# Replacing residues in an antibody against a DUF2187 family protein

The target was a DUF2187 family protein from Lactobacillales, or possibly one domain of it.

Target sequence: MKIEFITQTPFGTIISLDDFAPDSKVIGAYITVDGKTLHQIKGIAVELRTEILVNKTDKLIEGQEVKFLQVA

Its binding site spanned strands and loops, mixing hydrophobic side chains with acidic ones.

Starting antibody Fv: VH: EVQLQQPGPVLVKPGASVRMSCKASGYTFTDRFMNWVKQSHGKSLEWIGIIVPRKGDTKYNQKFKGKATLTVDTSSSTAYMELNSLTSEDSAVYYCTRSRNRDSGGRAMDYWGQGTSVTVSS VL: DVVLTQTPLSLPVNIGDQASISCKSTKSLLNPLGRTALDWYLQKPGQSPQLLIYLVSNRYSGVPDRFSGSGSGTDFTLKISRVEAEDLGVYYCFQTYDTPTFGSGTKLEIK

Predicted starting complex, target first:
């Protein structure tokens, strides 16, 4: 799935996805776009799960392919 | 100019199915999610569900699971809703409406079709 | 499900009056992203609903500044500073915190 839109806030970076995030528990898990930099998920929209909050970053851009990673 | 075109009124028999279209124009169809909303005569609006046109993924209001099926045809920029096992309680106006806008955030539904009136004859 | 209760159900006004419509939620609409997922729609007679206000207080493009939204948590208000004939119809609040639901509606009509 891809990043459709990015909103910068004082509390972090909101990522709007082009699809629903995985149904599994994702808070405290990570996303990555390059397989190297991990961005921790701090929050997720409750019902439709198309938006997530990560730690503030300028390293994510609209159109990037996102991979969801579980914590080992 | 954004438009969501829906067919005119339909009359159907109890127990039948109906499939209605929502043809989008004036924007890139796969850049927005498509919602469906029911308005029964003299009643409030009810959200039915949402479809992601790029992948066809759906979520439904639990009340409408098994009743409504949402699909898309991206080649024709058209969303569809099928209602099965029709009863008089399904008689209503059904709207398609797109959501997701950079300025709107969240699920704000900024463009609506004119609605399709479905009447289920008793 | 989240229930949105609007008051009043019918609001008769004269042109030029101020109007105020309440929407109360059974649950706080502040989501884990720090957004309050409450919108307002107007359905004019014979028309489809149209978006007025999103995320409590943001006017949608082209909406006159006589419309304002406010509130937090469970209590929300739509105000029209000076009602015009084109403002008549039914107003709905709408939440997307949980399974999306509409309020019961408030009909704005001429006295």
């Amino acid at each position: 799935m891809k990043i459709e839109f990015i909103t910068q806030t004082p509390f972090g970076t909101i990522i709007s996805l082009d699809d629903f995030a995985p149904d599994s528990k994702v808070i405290g898990a990570y996303i990555t776009v390059d397989g190297k930099t991990l961005h921790q998920i701090k929050g997720i929209a409750v019902e439709l799960r198309t938006e997530i909050l990560v730690n503030k970053t300028d390293k994510l851009i609209e159109g990037q392919e996102v991979k969801f990673l579980q914590v080992a | 100019e954004v438009q969501l075109q829906q067919p005119g009124p339909v009359l159907v028999k109890p127990g039948a199915s109906v499939r209605m279209s929502c043809k989008a124009s004036g924007y890139t169809f796969t850049d927005r999610f498509m919602n469906w909303v029911k308005q029964s005569h003299g009643k409030s609006l009810e959200w039915i569900g949402i479809i992601v046109p790029r992948k066809g993924d759906t979520k439904y209001n639990q009340k409408f699971k098994g009743k409504a099926t949402l699909t898309v045809d991206t080649s024709s920029s058209t969303a569809y809703m099928e209602l099965n096992s029709l009863t008089s309680e399904d008689s209503a106006v059904y709207y398609c409406t797109r959501s997701r806008n950079r300025d709107s955030g969240g699920r704000a539904m900024d463009y609506w079709g004119q609605g399709t009136s479905v009447t289920v004859s008793s | 499900d989240v229930v949105l209760t609007q008051t009043p159900l019918s609001l008769p006004v004269n042109i030029g009056d101020q109007a105020s419509i309440s929407c109360k939620s059974t649950k706080s609409l502040l989501n884990p992203l720090g957004r309050t997922a409450l919108d307002w729609y107007l359905q004019k007679p014979g028309q489809s609903p149209q978006l007025l206000i999103y995320l409590v207080s943001n006017r949608y493009s082209g909406v006159p500044d006589r419309f304002s939204g406010s509130g937090s948590g469970t209590d929300f208000t739509l105000k029209i500073s000076r009602v015009e004939a084109e403002d008549l119809g039914v107003y709905y609040c709408f939440q997307t915190y949980d399974t999306p639901t509409f309020g019961s509606g408030t009909k704005l009509e001429i006295k």

Residues are numbered sequentially along each chain, and antibody residues are marked heavy or light. At the start, heavy Arg54 and Lys55 in CDR-H2 formed salt bridges with target Asp18 and Asp19, while their neighbours gathered around target Phe20 and Leu48. In CDR-L1, light Leu33 lay against a patch including target Ile44, Ile52 and Leu53.

Each step altered the template, meaning the best design so far. All structures and effects on binding came from computation, not measurement.

## Step 1: heavy T58I

Heavy T58I left the modelled interaction about the same. Threonine and isoleucine both only grazed target Phe20 from this CDR-H2 position, so the added hydrophobic surface apparently found little use. The template was kept.

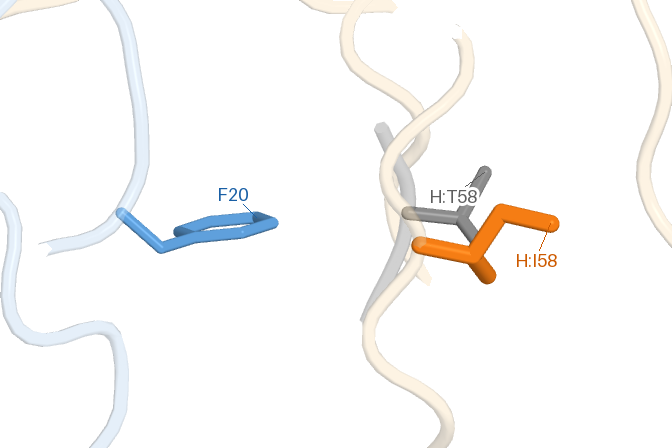
Heavy T58I beside target Phe20, with the old side chain gray, the new one orange and the target blue. These views use one predicted model apiece and draw its polar contacts as dashes; the text goes by what most predictions agree on, which may be fewer bonds.

## Step 2: heavy D57W and G106A, light R35K

Combining heavy D57W and G106A with light R35K gave a design far inferior by the score. In the template, heavy Asp57 touched target Phe20 near the like charge of Asp19, heavy Gly106 brushed target Glu51, and light Arg35 paired with that glutamate. The variant could not be placed reliably on the target. Tryptophan may have been too bulky, but no replacement could be singled out.

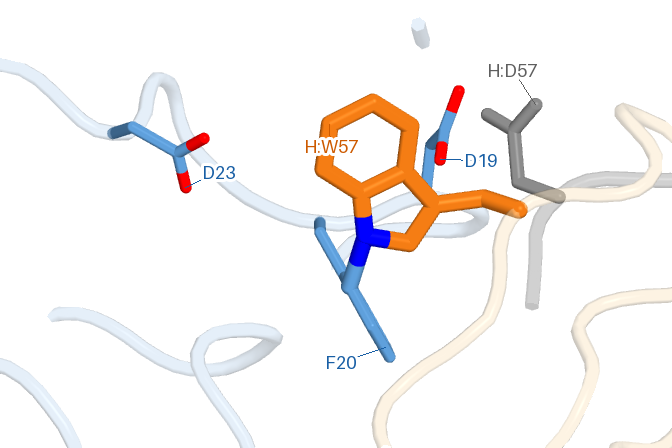
Heavy D57W with target Asp19, Phe20 and Asp23.

## Step 3: heavy T58I, N101D and D110A

With heavy T58I, N101D and D110A, the modelled interaction got stronger, and all three entered the template. Heavy Ile58 still only skimmed target Phe20, and the two CDR-H3 positions had no lasting target contact before or after. Elsewhere, heavy Lys59 gained a hydrogen bond to the backbone of target Glu47. Since T58I alone had been neutral, one or both CDR-H3 replacements probably contributed, perhaps by altering the loop's shape.

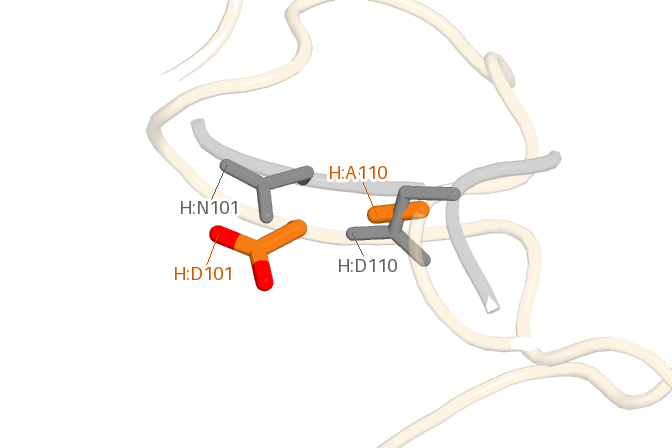
Heavy N101D and D110A, with no target residue near enough to draw.

## Step 4: heavy R32N and K59M

Heavy R32N with K59M was about level by the score and was not adopted. Heavy Asn32 lost the arginine's faint contact with target Phe5. Heavy Met59 preserved the packing against target Phe20, Glu47 and Leu48, but could not donate lysine's hydrogen bond. In CDR-H3, heavy Arg100 gained contacts and Arg107 exchanged some, so gains and losses may have cancelled.

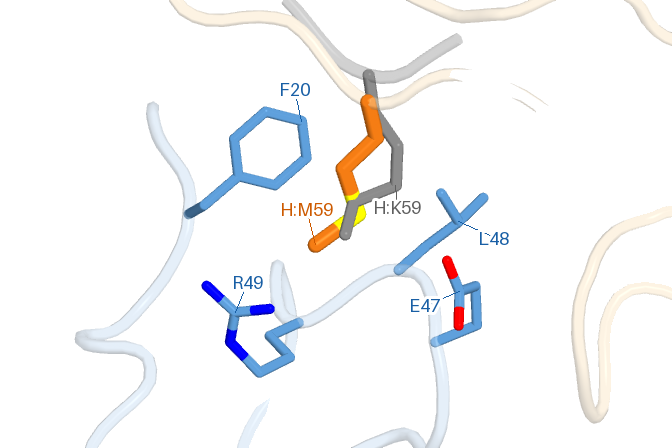
Heavy K59M with target Phe20, Glu47, Leu48 and Arg49.

## Step 5: heavy R107P

Heavy R107P proved superior by the score and was carried forward. The arginine had rested on target Leu48 and hydrogen-bonded to Thr50 and the Leu17 backbone, whereas proline merely brushed target Glu51. Heavy Lys59 also lost its backbone hydrogen bond. However, heavy Arg100 now lay against target Ser16 and Leu17 and took over the bond to the Leu17 backbone. Proline may have made room for this other arginine, or stiffened CDR-H3 in a useful shape.

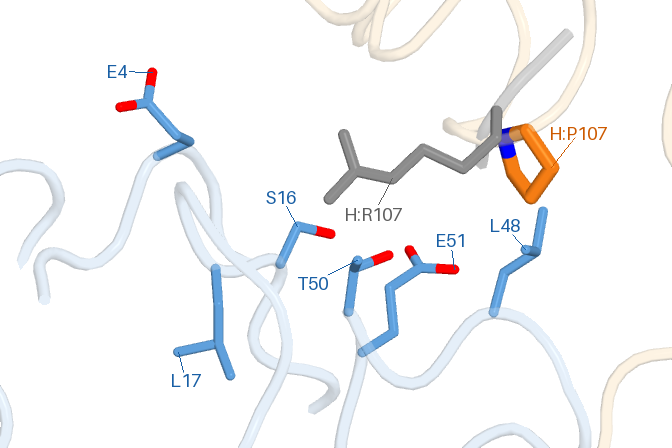
Heavy R107P with target Ser16, Leu17, Leu48, Thr50 and Glu51.

## Step 6: heavy F33V, light Y97N

The modelled interaction became much weaker with heavy F33V and light Y97N. Heavy Phe33 in CDR-H1 had covered target Asp18 and Thr50, and light Tyr97 in CDR-L3 had met target Val46. No dependable arrangement of the complex emerged. Removing both rings plausibly cost each chain some support, though their shares could not be separated.

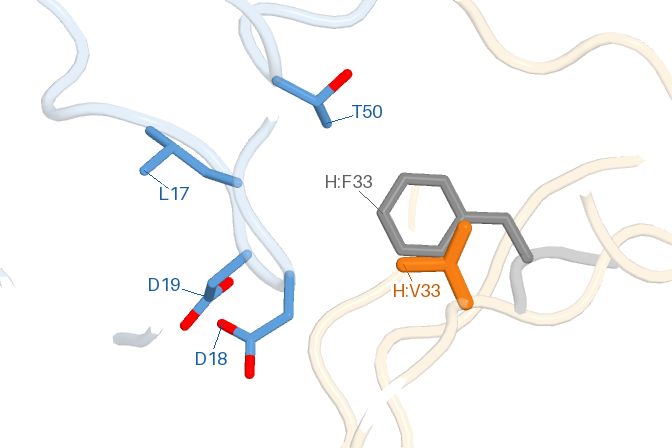
Heavy F33V with target Leu17, Asp18, Asp19 and Thr50.

## Step 7: light L30D

Light L30D was far inferior by the score. Neither side chain held a steady contact with the target, so direct contacts did not explain the result. Farther away, heavy Lys59 lost its packing and salt bridge with target Glu47, and heavy Arg100 left target Phe5. Leucine may have supported CDR-L1 from within, a role poorly suited to charged aspartate.

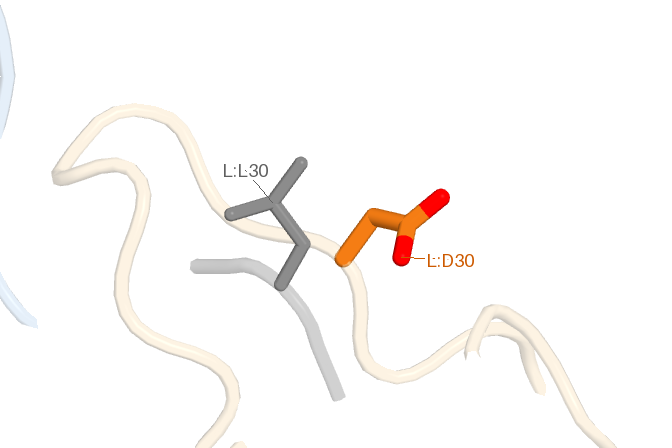
Light L30D, with no target residue within drawing range.

## Step 8: light T99K

Light T99K made little difference to the modelled interaction, and the template stood. Like threonine, lysine scarcely reached target Glu47, so the opposite charges formed no pair. Heavy Lys59 lost its own salt bridge to that glutamate, while heavy Ile50 gained contact with target Phe20.

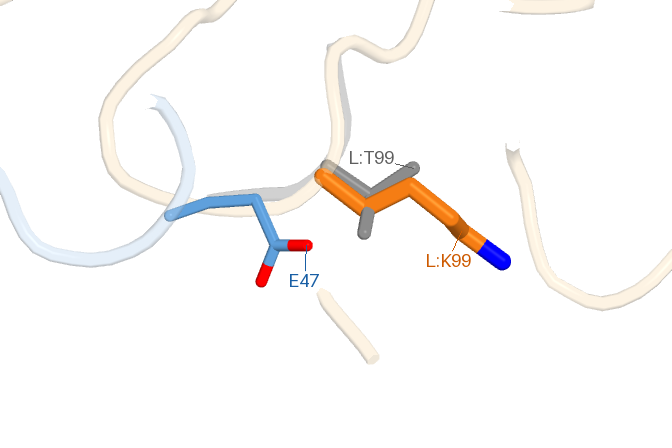
Light T99K beside target Glu47.

## Step 9: heavy V52I and G105P

Together, heavy V52I and G105P strengthened the modelled interaction and joined the template. Heavy Ile52 met target Asp19 and Phe20, as valine had, while heavy position 105 traded a glancing contact with target Glu51 for one with Thr7. Heavy Asp57 stopped pressing against target Asp19, although their like charges stayed close. Fuller packing, eased repulsion or a stiffer CDR-H3 could each have helped, but neither replacement was tried alone.

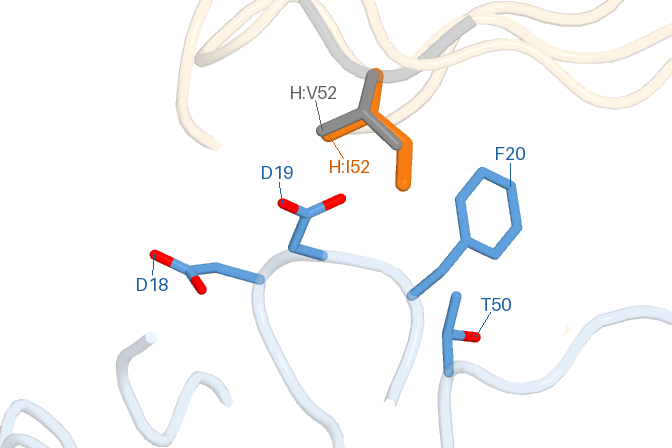
Heavy V52I with target Asp18, Asp19, Phe20 and Thr50.

## Step 10: heavy F33I, light T99V

By the score, heavy F33I with light T99V was far inferior. Isoleucine kept the ring's contact with target Thr50 but lost Asp18, while light Val99 settled against target Glu47. Heavy Lys59 also left target Leu48, and heavy Arg54 came near the like charge of target Lys2. Hydrophobicity without the ring's reach may have been insufficient, although valine could have shared the blame.

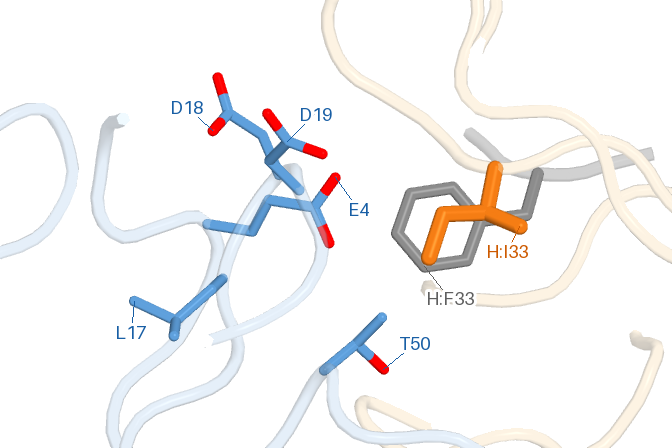
Heavy F33I with target Glu4, Leu17, Asp18, Asp19 and Thr50.

## Step 11: light G34A, R35L and P100Y

Light G34A, R35L and P100Y weakened the modelled interaction. Light Ala34 gained packing against target Phe11, as did light Tyr100 against target Glu47 and Leu48. Light Leu35 still touched target Ile14 but gave up the salt bridge to Glu51, and heavy Arg100 lost its hold on target Ser16 and the Leu17 backbone. The new packing seemingly did not repay those losses.

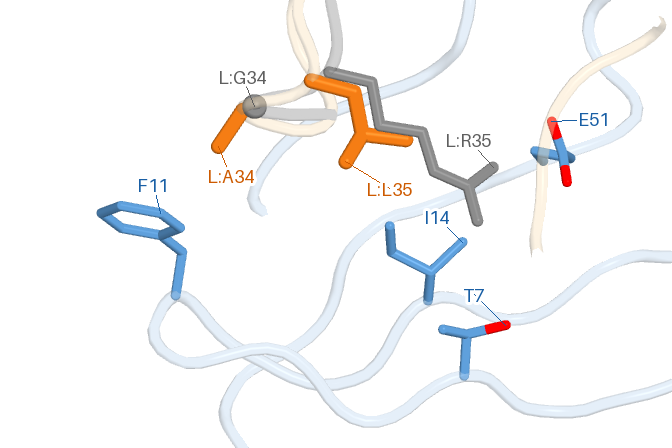
Light R35L and G34A with target Thr7, Phe11, Ile14 and Glu51.

## Step 12: heavy K59I

Heavy K59I made the modelled interaction much weaker. Isoleucine retained contact with target Phe20, Glu47 and Leu48 but lost the Glu47 salt bridge, and light Leu33 slipped off target Ala45. Charge was probably only part of the cause, since the bridge had vanished harmlessly in step 8 and methionine had been tolerated alongside heavy R32N on an earlier template. Isoleucine, branched near the backbone, may have fitted less well than flexible lysine or methionine.

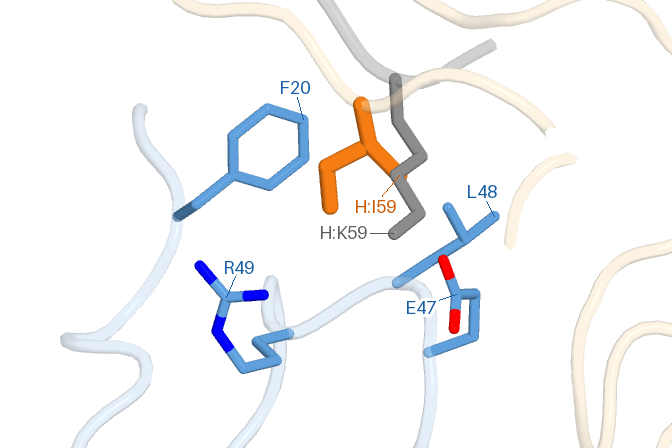
Heavy K59I with target Phe20, Glu47, Leu48 and Arg49.

## Step 13: heavy R100S

Heavy R100S was inferior by the score, and by a wide margin. This CDR-H3 arginine had formed a salt bridge with target Glu4, lain against Phe5 and Ser16, and hydrogen-bonded to the Leu17 backbone and to both backbone and side chain of Thr50. Serine only grazed target Phe5. Though polar, it apparently lacked the length and charge to sustain that network.

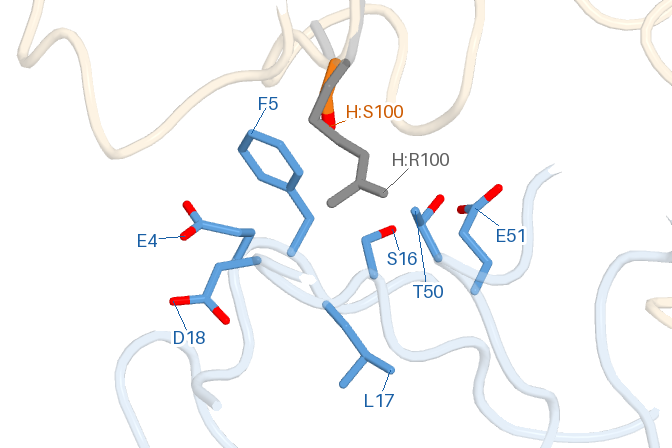
Heavy R100S with target Glu4, Phe5, Ser16, Leu17 and Thr50.

## Step 14: heavy D57N and P105I, light P100V

Heavy D57N and P105I with light P100V greatly weakened the modelled interaction. Heavy Asn57 replaced the repulsion from target Asp19 with a hydrogen bond and stayed on Phe20. Heavy Ile105 and light Val100 packed against target Thr7 and Glu47, respectively, whereas the prolines had hardly reached the target. These favorable-looking contacts did not account for the outcome. Losing two prolines may have loosened the loops.

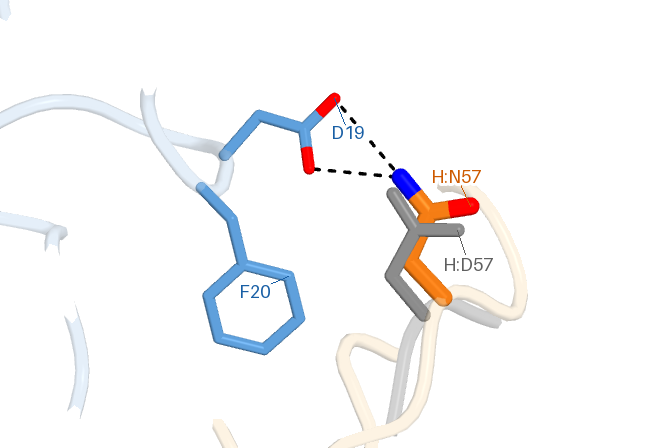
Heavy D57N beside target Asp19 and Phe20.

## Step 15: heavy R100T

With heavy R100T, the design was far inferior by the score. Threonine maintained packing against target Phe5 but supplied none of arginine's polar links to Glu4, Leu17 or Thr50. As with serine, a short hydroxyl side chain seemed a poor substitute for a long one ending in a charged group rich in hydrogen-bond donors.

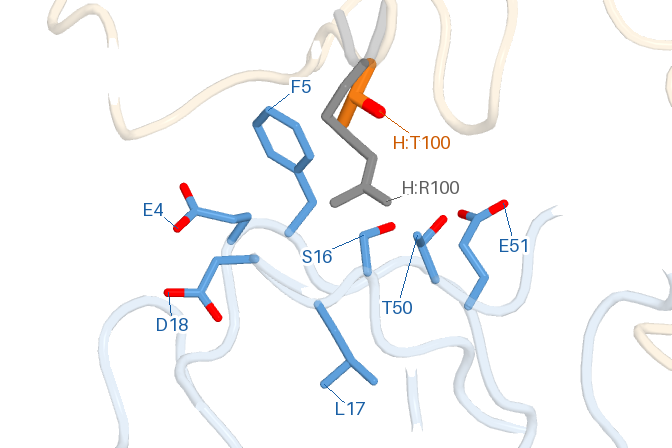
Heavy R100T with target Glu4, Phe5, Ser16, Leu17 and Thr50.

## Step 16: heavy R54K and R100M

The modelled interaction got much weaker with heavy R54K and R100M. Heavy Lys54 paired with target Glu4 instead of Asp18, and heavy Met100 made no stable target contact. This suggested that length alone could not replace heavy Arg100, although the switched salt bridge may also have mattered.

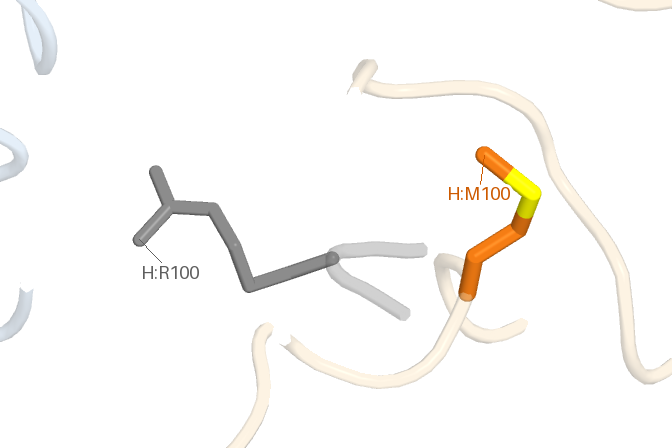
Heavy R100M, with the old binder overlaid on the new pose and no target residue near enough to draw.

## Step 17: heavy F33T and K55H

Heavy F33T plus K55H came out far inferior by the score. Threonine lost the ring's contacts with target Asp18 and Thr50. Heavy His55 touched target Asp18 and Asp19 and hydrogen-bonded to the former, but lysine's salt bridge to the latter was gone, consistent with histidine being mostly uncharged. Either loss could have been responsible.

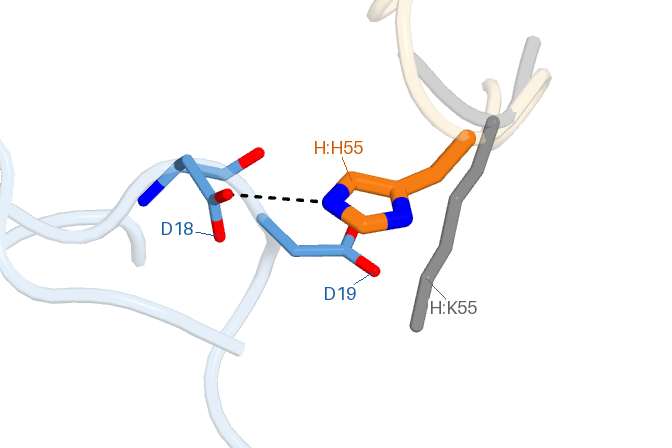
Heavy K55H beside target Asp18 and Asp19.

## The resulting design

The best design was the template from step 9, carrying heavy V52I, T58I, N101D, G105P, R107P and D110A with an unchanged light chain. It was far superior to the start by the score, and its interface was predicted with confidence.

Final sequence: VH: EVQLQQPGPVLVKPGASVRMSCKASGYTFTDRFMNWVKQSHGKSLEWIGIIIPRKGDIKYNQKFKGKATLTVDTSSSTAYMELNSLTSEDSAVYYCTRSRDRDSPGPAMAYWGQGTSVTVSS VL: DVVLTQTPLSLPVNIGDQASISCKSTKSLLNPLGRTALDWYLQKPGQSPQLLIYLVSNRYSGVPDRFSGSGSGTDFTLKISRVEAEDLGVYYCFQTYDTPTFGSGTKLEIK

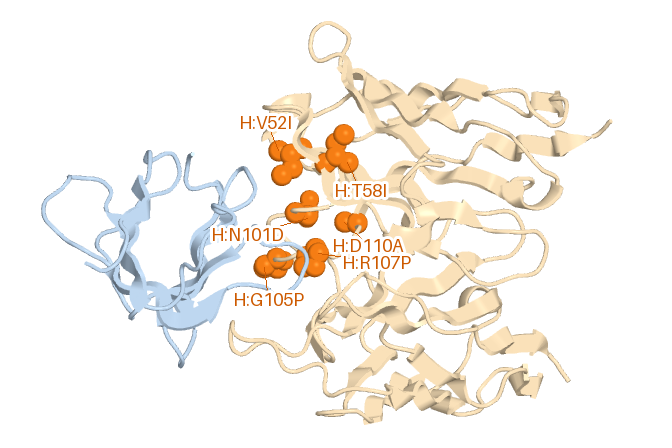
The final complex, with the target pale blue, the binder pale orange and side chains that differ from the start as orange spheres.

## What the target wanted from a binder

The predictions favored positive side chains facing the target's acidic residues. The clearest case was arginine at heavy position 100, linking target Glu4, Leu17 and Thr50. Heavy position 59 suited a long, flexible side chain such as lysine, lying across target Phe20, Glu47 and Leu48. Heavy Arg54, heavy Lys55 and light Arg35 paired with target Asp18, Asp19 and Glu51, respectively, though they were only ever replaced in combinations.

For packing, the favored design retained a ring at heavy position 33, also tested only in combinations, and aliphatic side chains at heavy 52 and the untested light 33. It held prolines at heavy 105 and 107, which perhaps shaped CDR-H3.

The predictions argued against shortening heavy Arg100, putting isoleucine at heavy 59 or aspartate at light 30, and trading salt bridges or loop prolines for extra packing.